# Antibody substitutions against a transposase

The target is a transposase from Gammaproteobacteria.

Target sequence: MQERKTYTREFKQRAASMVLDDNCSVLDVCASMQVGPTALRRWVDQVRKERQKGQPVPGTKAISEEQRELQQLRAKIKRLETEAEILKKATALLMSDPDRFS

Starting antibody Fv, numbered sequentially along each chain: VH: EVQLVQSGAEVKKPGASVKVSCKASGYSLDDYSIHWVRQAPGQGLEWIGYINLYLDETTYRRKFQGRVTMTADTSTSTVYMELSSLRSEDTAVYYCARKGAGVSAKGFGYWGQGTLVTVSS VL: DVQVTQSPSSLSASVGDRVTITCRSSQSIISSFGIYLLSWYLHKPGKAPQLLIYEASKRASGVPDRFSGSGSGTDFTLTISSLQPEDFATYYCQQSYGKSATFGQGTKVEIK

Folding the sequences together gives this model.
Amino acid sequence: MQERKTYTREFKQRAASMVLDDNCSVLDVCASMQVGPTALRRWVDQVRKERQKGQPVPGTKAISEEQRELQQLRAKIKRLETEAEILKKATALLMSDPDRFS
Amino acid sequence: EVQLVQSGAEVKKPGASVKVSCKASGYSLDDYSIHWVRQAPGQGLEWIGYINLYLDETTYRRKFQGRVTMTADTSTSTVYMELSSLRSEDTAVYYCARKGAGVSAKGFGYWGQGTLVTVSS
Amino acid sequence: DVQVTQSPSSLSASVGDRVTITCRSSQSIISSFGIYLLSWYLHKPGKAPQLLIYEASKRASGVPDRFSGSGSGTDFTLTISSLQPEDFATYYCQQSYGKSATFGQGTKVEIK
């Protein structure tokens, strides 16, 4: 049994978005990003539900506009870092493409 | 072995509808979208749209919007394309197609044999 | 929508000739993985189209080495290094950026 991998929220959202927005098959995204199909399908379902529900429930704490913007910028930086990791993994898989050896 | 097998030729009058079937075998219909492409006599290949069963999503090229409907029956692994309000310029061979595996394999690697639809008065 | 335009619309060639067909897209068709979403097909009347090249430059399974693809940005080429009798056909490029797919107008390669 292989060691369980931990995935960031942004990584899950990116994988799900390839299925939802780019018409990629679950099987192909799983192969490209080395994730299980059950996990990816769950992430796809979660992102679809989040898109349908819209915004979070109001009535939570007030956050200053500066703190909110800082959180958004940090999330964006994390997302860009995750995208770089996805590209790095996808590039490694493309370099191992069986068509190169036939 | 992935195979796409289409229904037989159809002859229709202008204003009618046609429903072409594409039976998929060798994979689960839920795993890949099915695209439809046609070729009218003396013309090039023309993409019509696709159906994605996993997402329950269809996308149609703008010129076909409102006249084309794609559906499927997973129990028979069959996709259907219905084109309504037929005109003589809809005379064509209609193909179903599936992309090859892999996020990098975006080409249509699997094709049905084609279905000739003739629209004549 | 992304448009692709082929050139020439037809050409005449003999067995053994080197043939080059070009395809130009109206905008860049590179994926987030840095891959060009451009494919080439061979099509003969009465038969289904046959995929030759995907990702601009990769040969599909079973496609002979005489077929090669190249290009970047918006300009792509299909080259047949030594034309064979079975290569007389119509060739199409196709972009598949996002959720759409569009074909070029086609290039008919005829026997001289």

Every structure and every effect on binding described here comes from computation rather than experiment.

## Step 1

What does heavy-chain Asp31Pro do?

Result: It is predicted to weaken binding. Asp31 rests against target Leu27, whereas the variant cannot be placed reliably. Proline may restrict the loop's shape.

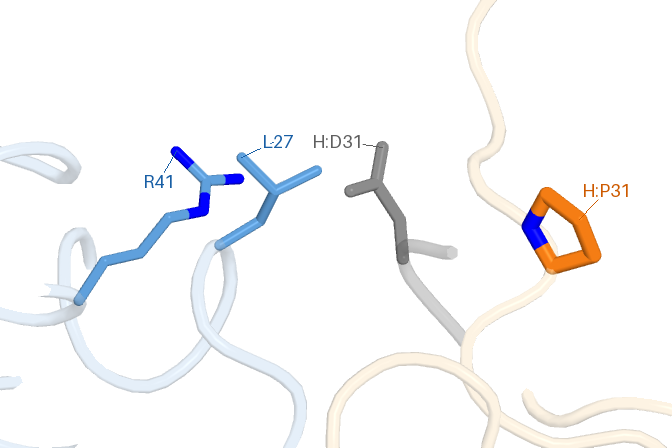
Heavy-chain Asp31Pro near target Leu27 and Arg41, with the old side chain gray, the new one orange and target residues blue. The close-ups each come from a single predicted structure, whose polar contacts are dashed; some don't hold up in repeat predictions, and the text doesn't count them.

## Step 2

How does light-chain Ser32Leu fare?

Result: Predicted binding is about the same. Serine has no steady partner, and leucine reaches target Glu83, perhaps a poor match for a hydrocarbon side chain. The starting design stays.

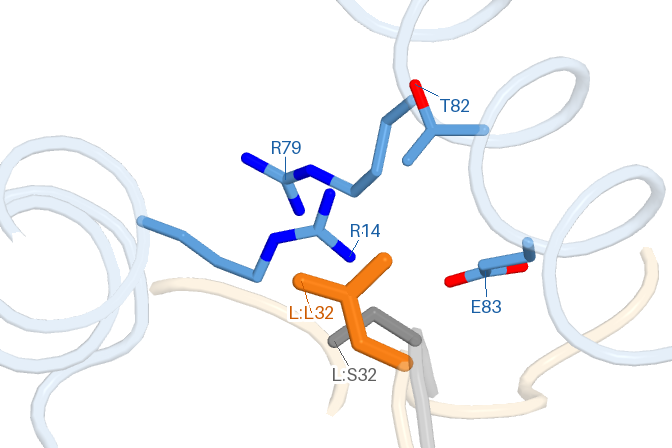
Light-chain Ser32Leu with target Arg14, Arg79, Thr82 and Glu83.

## Step 3

What happens when heavy-chain Asp31Ser, Tyr54His and Gly102Gln are combined?

Result: The variant is a far poorer predicted binder. Originally, Asp31 meets target Leu27, Tyr54 lies against target Val19, Val26, Arg41 and Val44, and Gly102 makes a backbone hydrogen bond to target Asp28. No dependable arrangement emerges afterward, and no single substitution can be blamed.

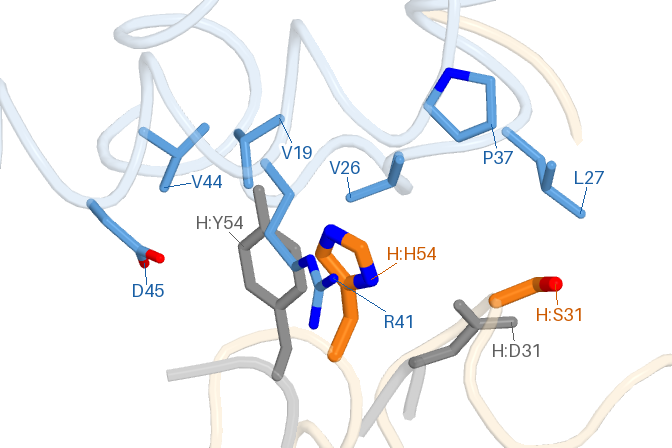
Heavy-chain Tyr54His and Asp31Ser with target Val19, Val26, Leu27, Arg41 and Val44.

## Step 4

What is the effect of heavy-chain Val103Glu?

Result: It is computed to be roughly neutral and is not kept. Valine touches target Met18, Asp28, Val29 and Ser32, while glutamate finds no lasting partner. The antibody shifts: heavy-chain Gly102 loses its hydrogen bond to target Asp28, and heavy-chain Lys99 gains one to the target Asp22 backbone, possibly compensating.

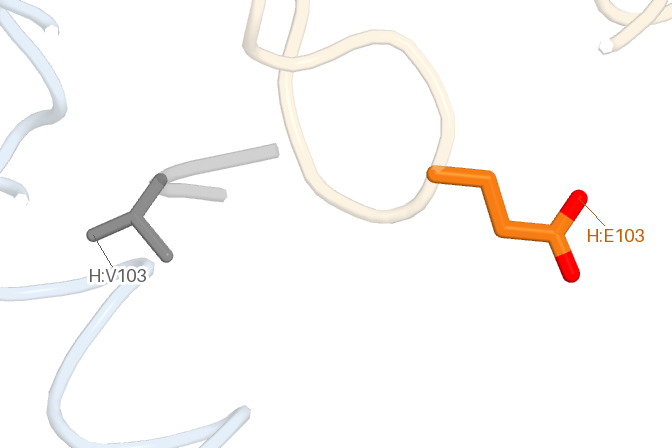
Close-up of heavy-chain Val103Glu.

## Step 5

What follows from light-chain Lys99Tyr?

Result: It is expected to reduce affinity. Lysine hydrogen-bonds to the target Leu20 backbone and lies against target Asp21. The variant's placement is uncertain, but a flexible, positive side chain plausibly suits this acidic spot better than a ring.

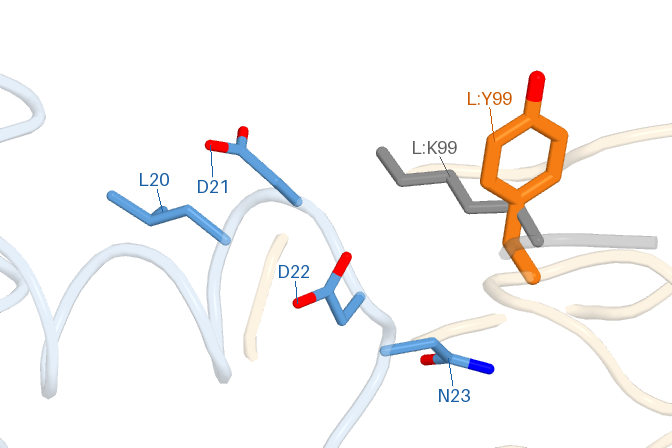
Light-chain Lys99Tyr with target Leu20, Asp21, Asp22 and Asn23.

## Step 6

What does light-chain Ser32Tyr do?

Result: It is predicted to strengthen binding and is carried forward. Where serine has no stable contact, tyrosine lies against target Arg14. Its ring probably offers arginine a broad surface to rest on.

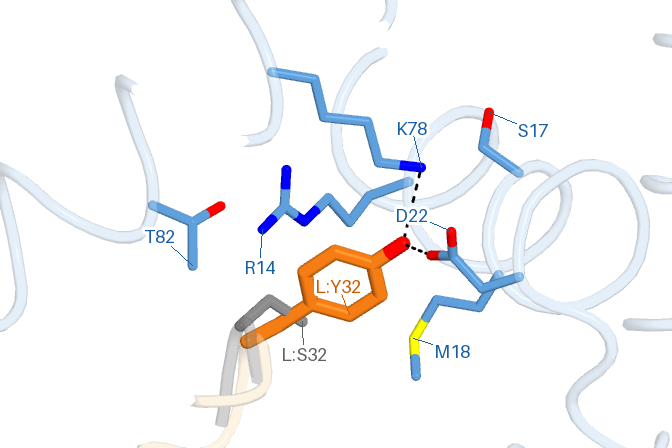
Light-chain Ser32Tyr with target Arg14, Ser17, Met18 and Asp22.

## Step 7

How does heavy-chain Leu55His compare with the best design so far?

Result: The variant is expected to be a much weaker binder. Leucine nestles against target Val19, Leu20 and Arg48, with a backbone hydrogen bond to that arginine. Histidine yields no trustworthy complex, perhaps because its polar ring fits this largely hydrophobic patch poorly.

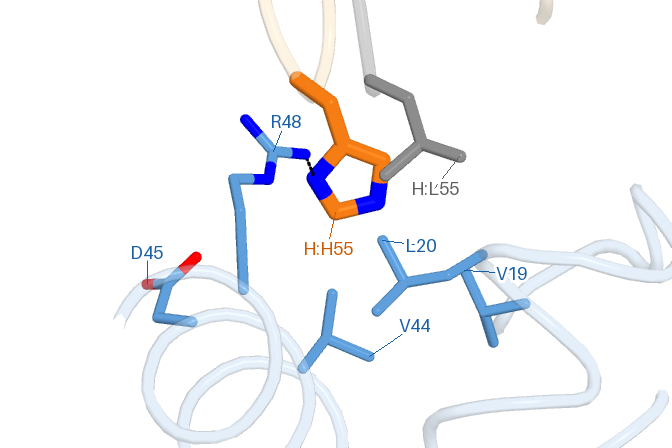
Heavy-chain Leu55His with target Val19, Leu20 and Arg48.

## Step 8

What comes of light-chain Tyr97Arg?

Result: Expected affinity hardly changes, and Tyr97 stays. Tyrosine touches target Arg79, while arginine makes no steady contact. The antibody also shifts, separating light-chain Tyr32 from target Arg14. The contacts do not explain why these losses are tolerated.

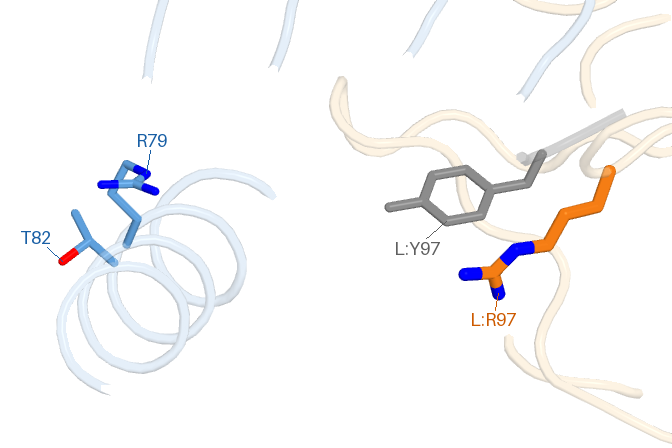
Light-chain Tyr97Arg with target Arg79 and Thr82.

## Step 9

How does heavy-chain Leu55Val fare?

Result: It is computed to be strongly unfavorable, and the antibody's position becomes uncertain. Valine is hydrophobic but shorter and branched nearer the backbone, so it may not reach target Val19, Leu20 and Arg48 as leucine does.

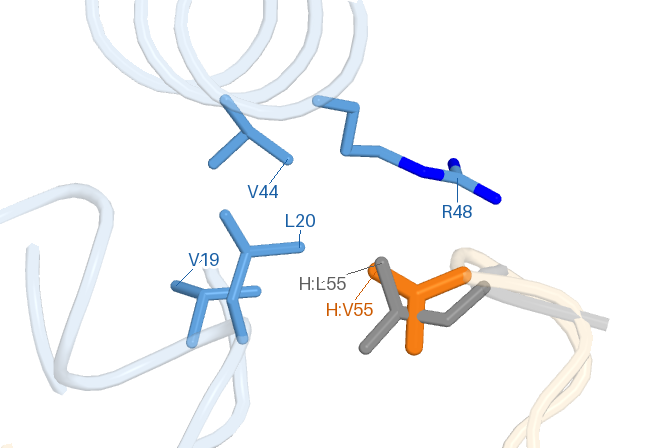
Heavy-chain Leu55Val with target Val19, Leu20, Val44 and Arg48.

## Step 10

What is the effect of heavy-chain Lys99Gln?

Result: The variant is a better predicted binder and becomes the best design so far. Lysine only grazes target Asn23, whereas glutamine hydrogen-bonds to its backbone and side chain. An amide can both donate and accept hydrogen bonds, which may outweigh light-chain Tyr97 losing contact with target Arg79.

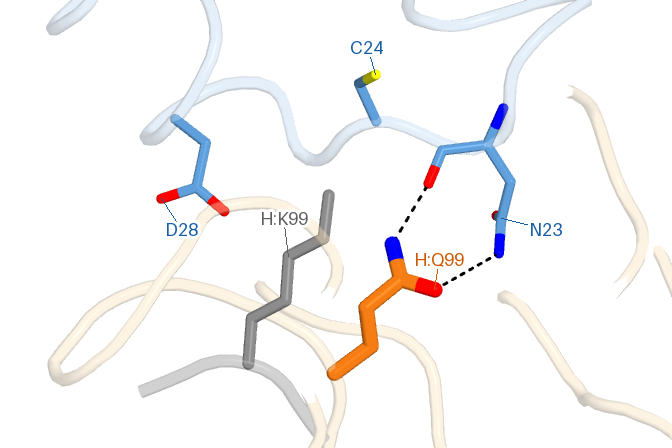
Heavy-chain Lys99Gln with target Asn23, Cys24 and Asp28.

## Step 11

What happens with light-chain Gly34Gln?

Result: Binding is predicted to stay much the same, so glycine remains. Glycine only brushes target Arg79 and glutamine finds no consistent partner, suggesting that little is lost or gained.

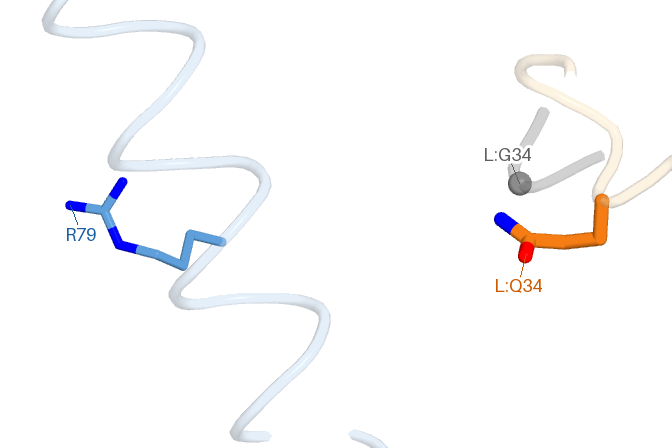
Light-chain Gly34Gln with target Arg79.

## Step 12

What does heavy-chain Leu55Glu do?

Result: It is expected to reduce affinity sharply. Glutamate could in principle pair with target Arg48, but no reliable complex emerges. A charged group probably cannot replace leucine's fit against target Val19 and Leu20.

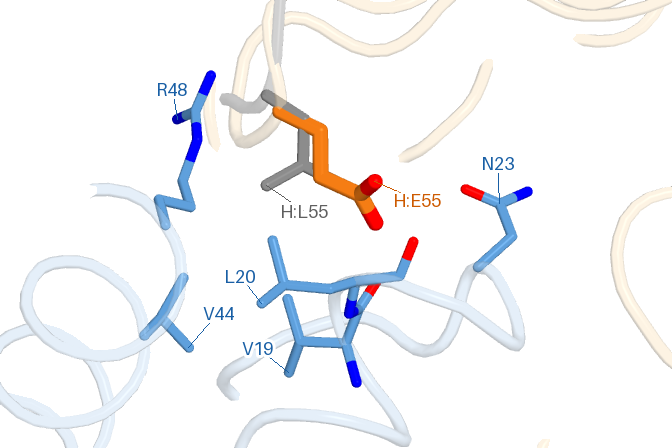
Heavy-chain Leu55Glu with target Val19, Leu20 and Arg48.

## Step 13

How does light-chain Tyr32Val compare?

Result: The variant is a comparable predicted binder, and tyrosine is retained. In the best design so far, Tyr32 touches and hydrogen-bonds to target Arg14; valine instead meets target Met18 and Arg79. Light-chain Phe33 trades target Ser32 for Arg14 and Ala15, and heavy-chain Lys106 reaches target Cys24. These exchanges may balance out.

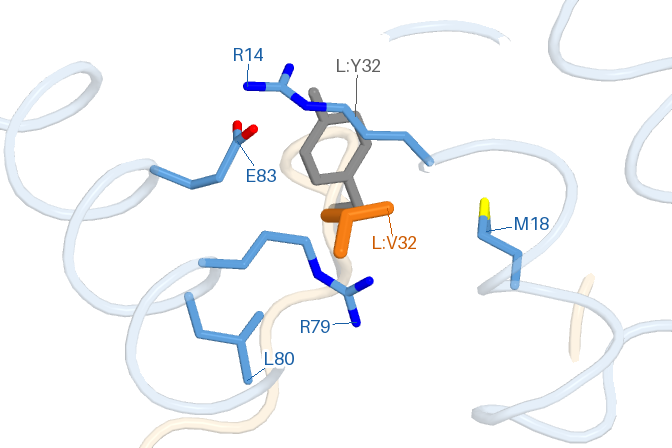
Light-chain Tyr32Val with target Arg14, Met18 and Arg79.

## Step 14

What follows from heavy-chain Gly100His?

Result: It is computed to be favorable and is kept. Both residues merely skim target Asp28, so the effect may be indirect. Heavy-chain Tyr32 gains packing and a hydrogen bond with target Asp28, and heavy-chain Val103 meets target Cys24. Meanwhile, heavy-chain Tyr54 leaves target Val44, and heavy-chain Gln99 loses its hydrogen bonds to target Asn23.

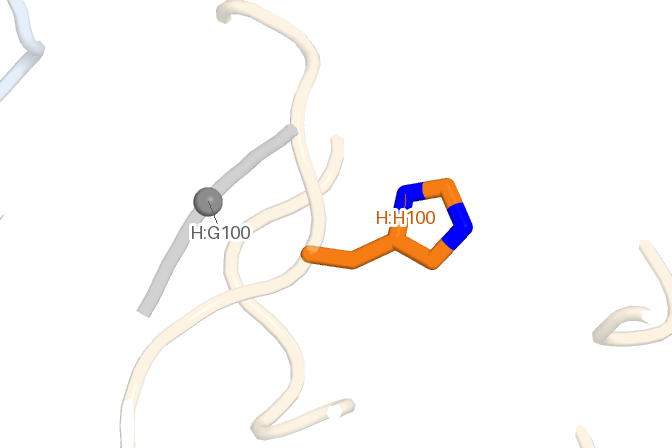
Close-up of heavy-chain Gly100His.

## Step 15

What happens when heavy-chain Thr58Ala and His100Leu accompany light-chain Ile35Asn?

Result: Together they are expected to enhance affinity, and all are carried forward. Positions 58 and 35 have no steady target contact before or after, and leucine, like histidine, scarcely reaches target Asp28. Elsewhere, heavy-chain Glu57 gains a salt bridge with target Arg48, and heavy-chain Lys106 a hydrogen bond to the target Asn23 backbone. The loops may settle differently, but no single substitution can be credited.

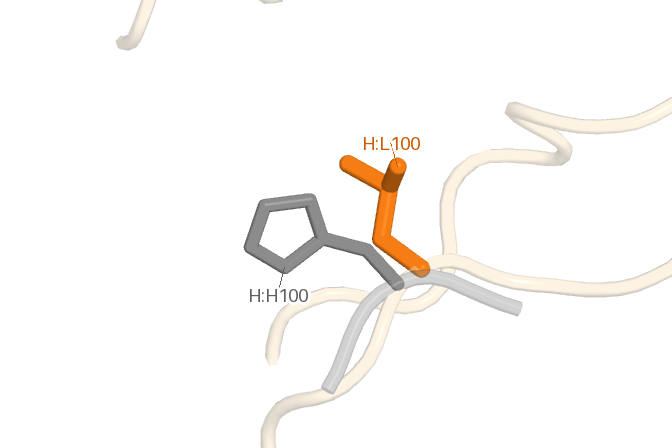
Close-up of heavy-chain His100Leu.

## Step 16

What comes of light-chain Phe33Tyr?

Result: Predicted affinity is essentially unchanged, so phenylalanine stays. Both rings touch target Met18 and Ser32. Tyrosine adds a hydrogen bond to that serine but loses target Met33, while heavy-chain Val103 gains target Met18. The trade appears even.

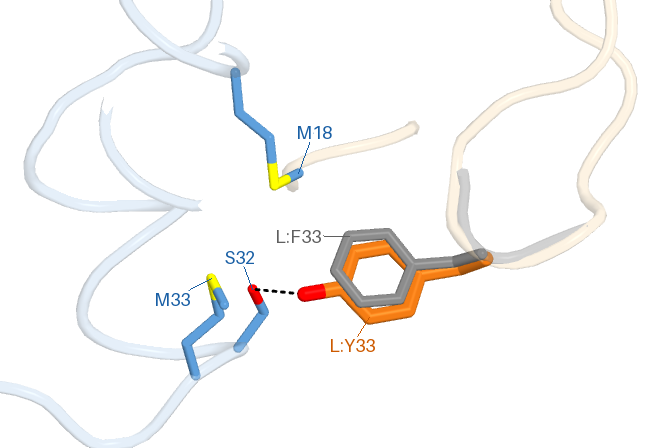
Light-chain Phe33Tyr with target Met18, Ser32 and Met33.

## The overall best design

The design from step 15 is the best overall, and a far better predicted binder than the start. It carries heavy-chain Thr58Ala, Lys99Gln and Gly100Leu, with light-chain Ser32Tyr and Ile35Asn.

Final sequence: VH: EVQLVQSGAEVKKPGASVKVSCKASGYSLDDYSIHWVRQAPGQGLEWIGYINLYLDEATYRRKFQGRVTMTADTSTSTVYMELSSLRSEDTAVYYCARQLAGVSAKGFGYWGQGTLVTVSS VL: DVQVTQSPSSLSASVGDRVTITCRSSQSIISYFGNYLLSWYLHKPGKAPQLLIYEASKRASGVPDRFSGSGSGTDFTLTISSLQPEDFATYYCQQSYGKSATFGQGTKVEIK

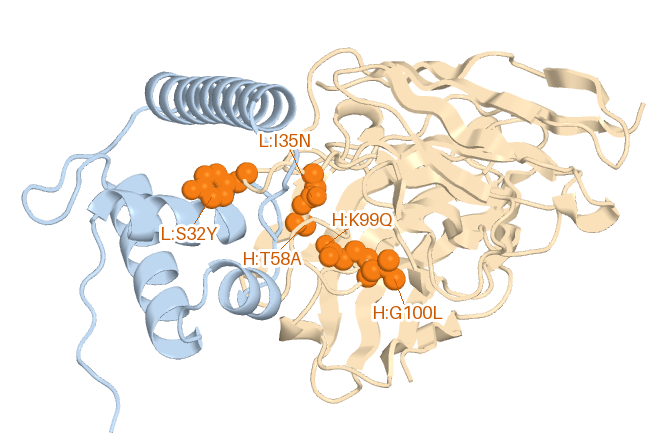
The final complex, with the target pale blue, the antibody pale orange and side chains that differ from the start as orange spheres.

## What this target wants from a binder

The predictions most clearly favor leucine at heavy-chain 55, against target Val19, Leu20 and Arg48, flanked by aromatic Tyr54 and acidic Glu57. Target residues 20 to 23 suit hydrogen-bonding partners: light-chain Lys99 and heavy-chain Ser33, Asn52 and Lys106. Target Asp28 takes hydrogen bonds from heavy-chain Tyr32 and the Gly102 backbone.

Aromatic rings at light-chain 32 and 33 suit the surface around target Arg14 and Met18, although valine at 32 does about as well. Glutamine is favored over lysine at heavy-chain 99, and a larger residue over glycine at 100, though neither makes a firm contact in the final complex.

The predictions argue against histidine, valine or glutamate at heavy-chain 55, proline at heavy-chain 31, tyrosine at light-chain 99, and the combination of heavy-chain Asp31Ser, Tyr54His and Gly102Gln.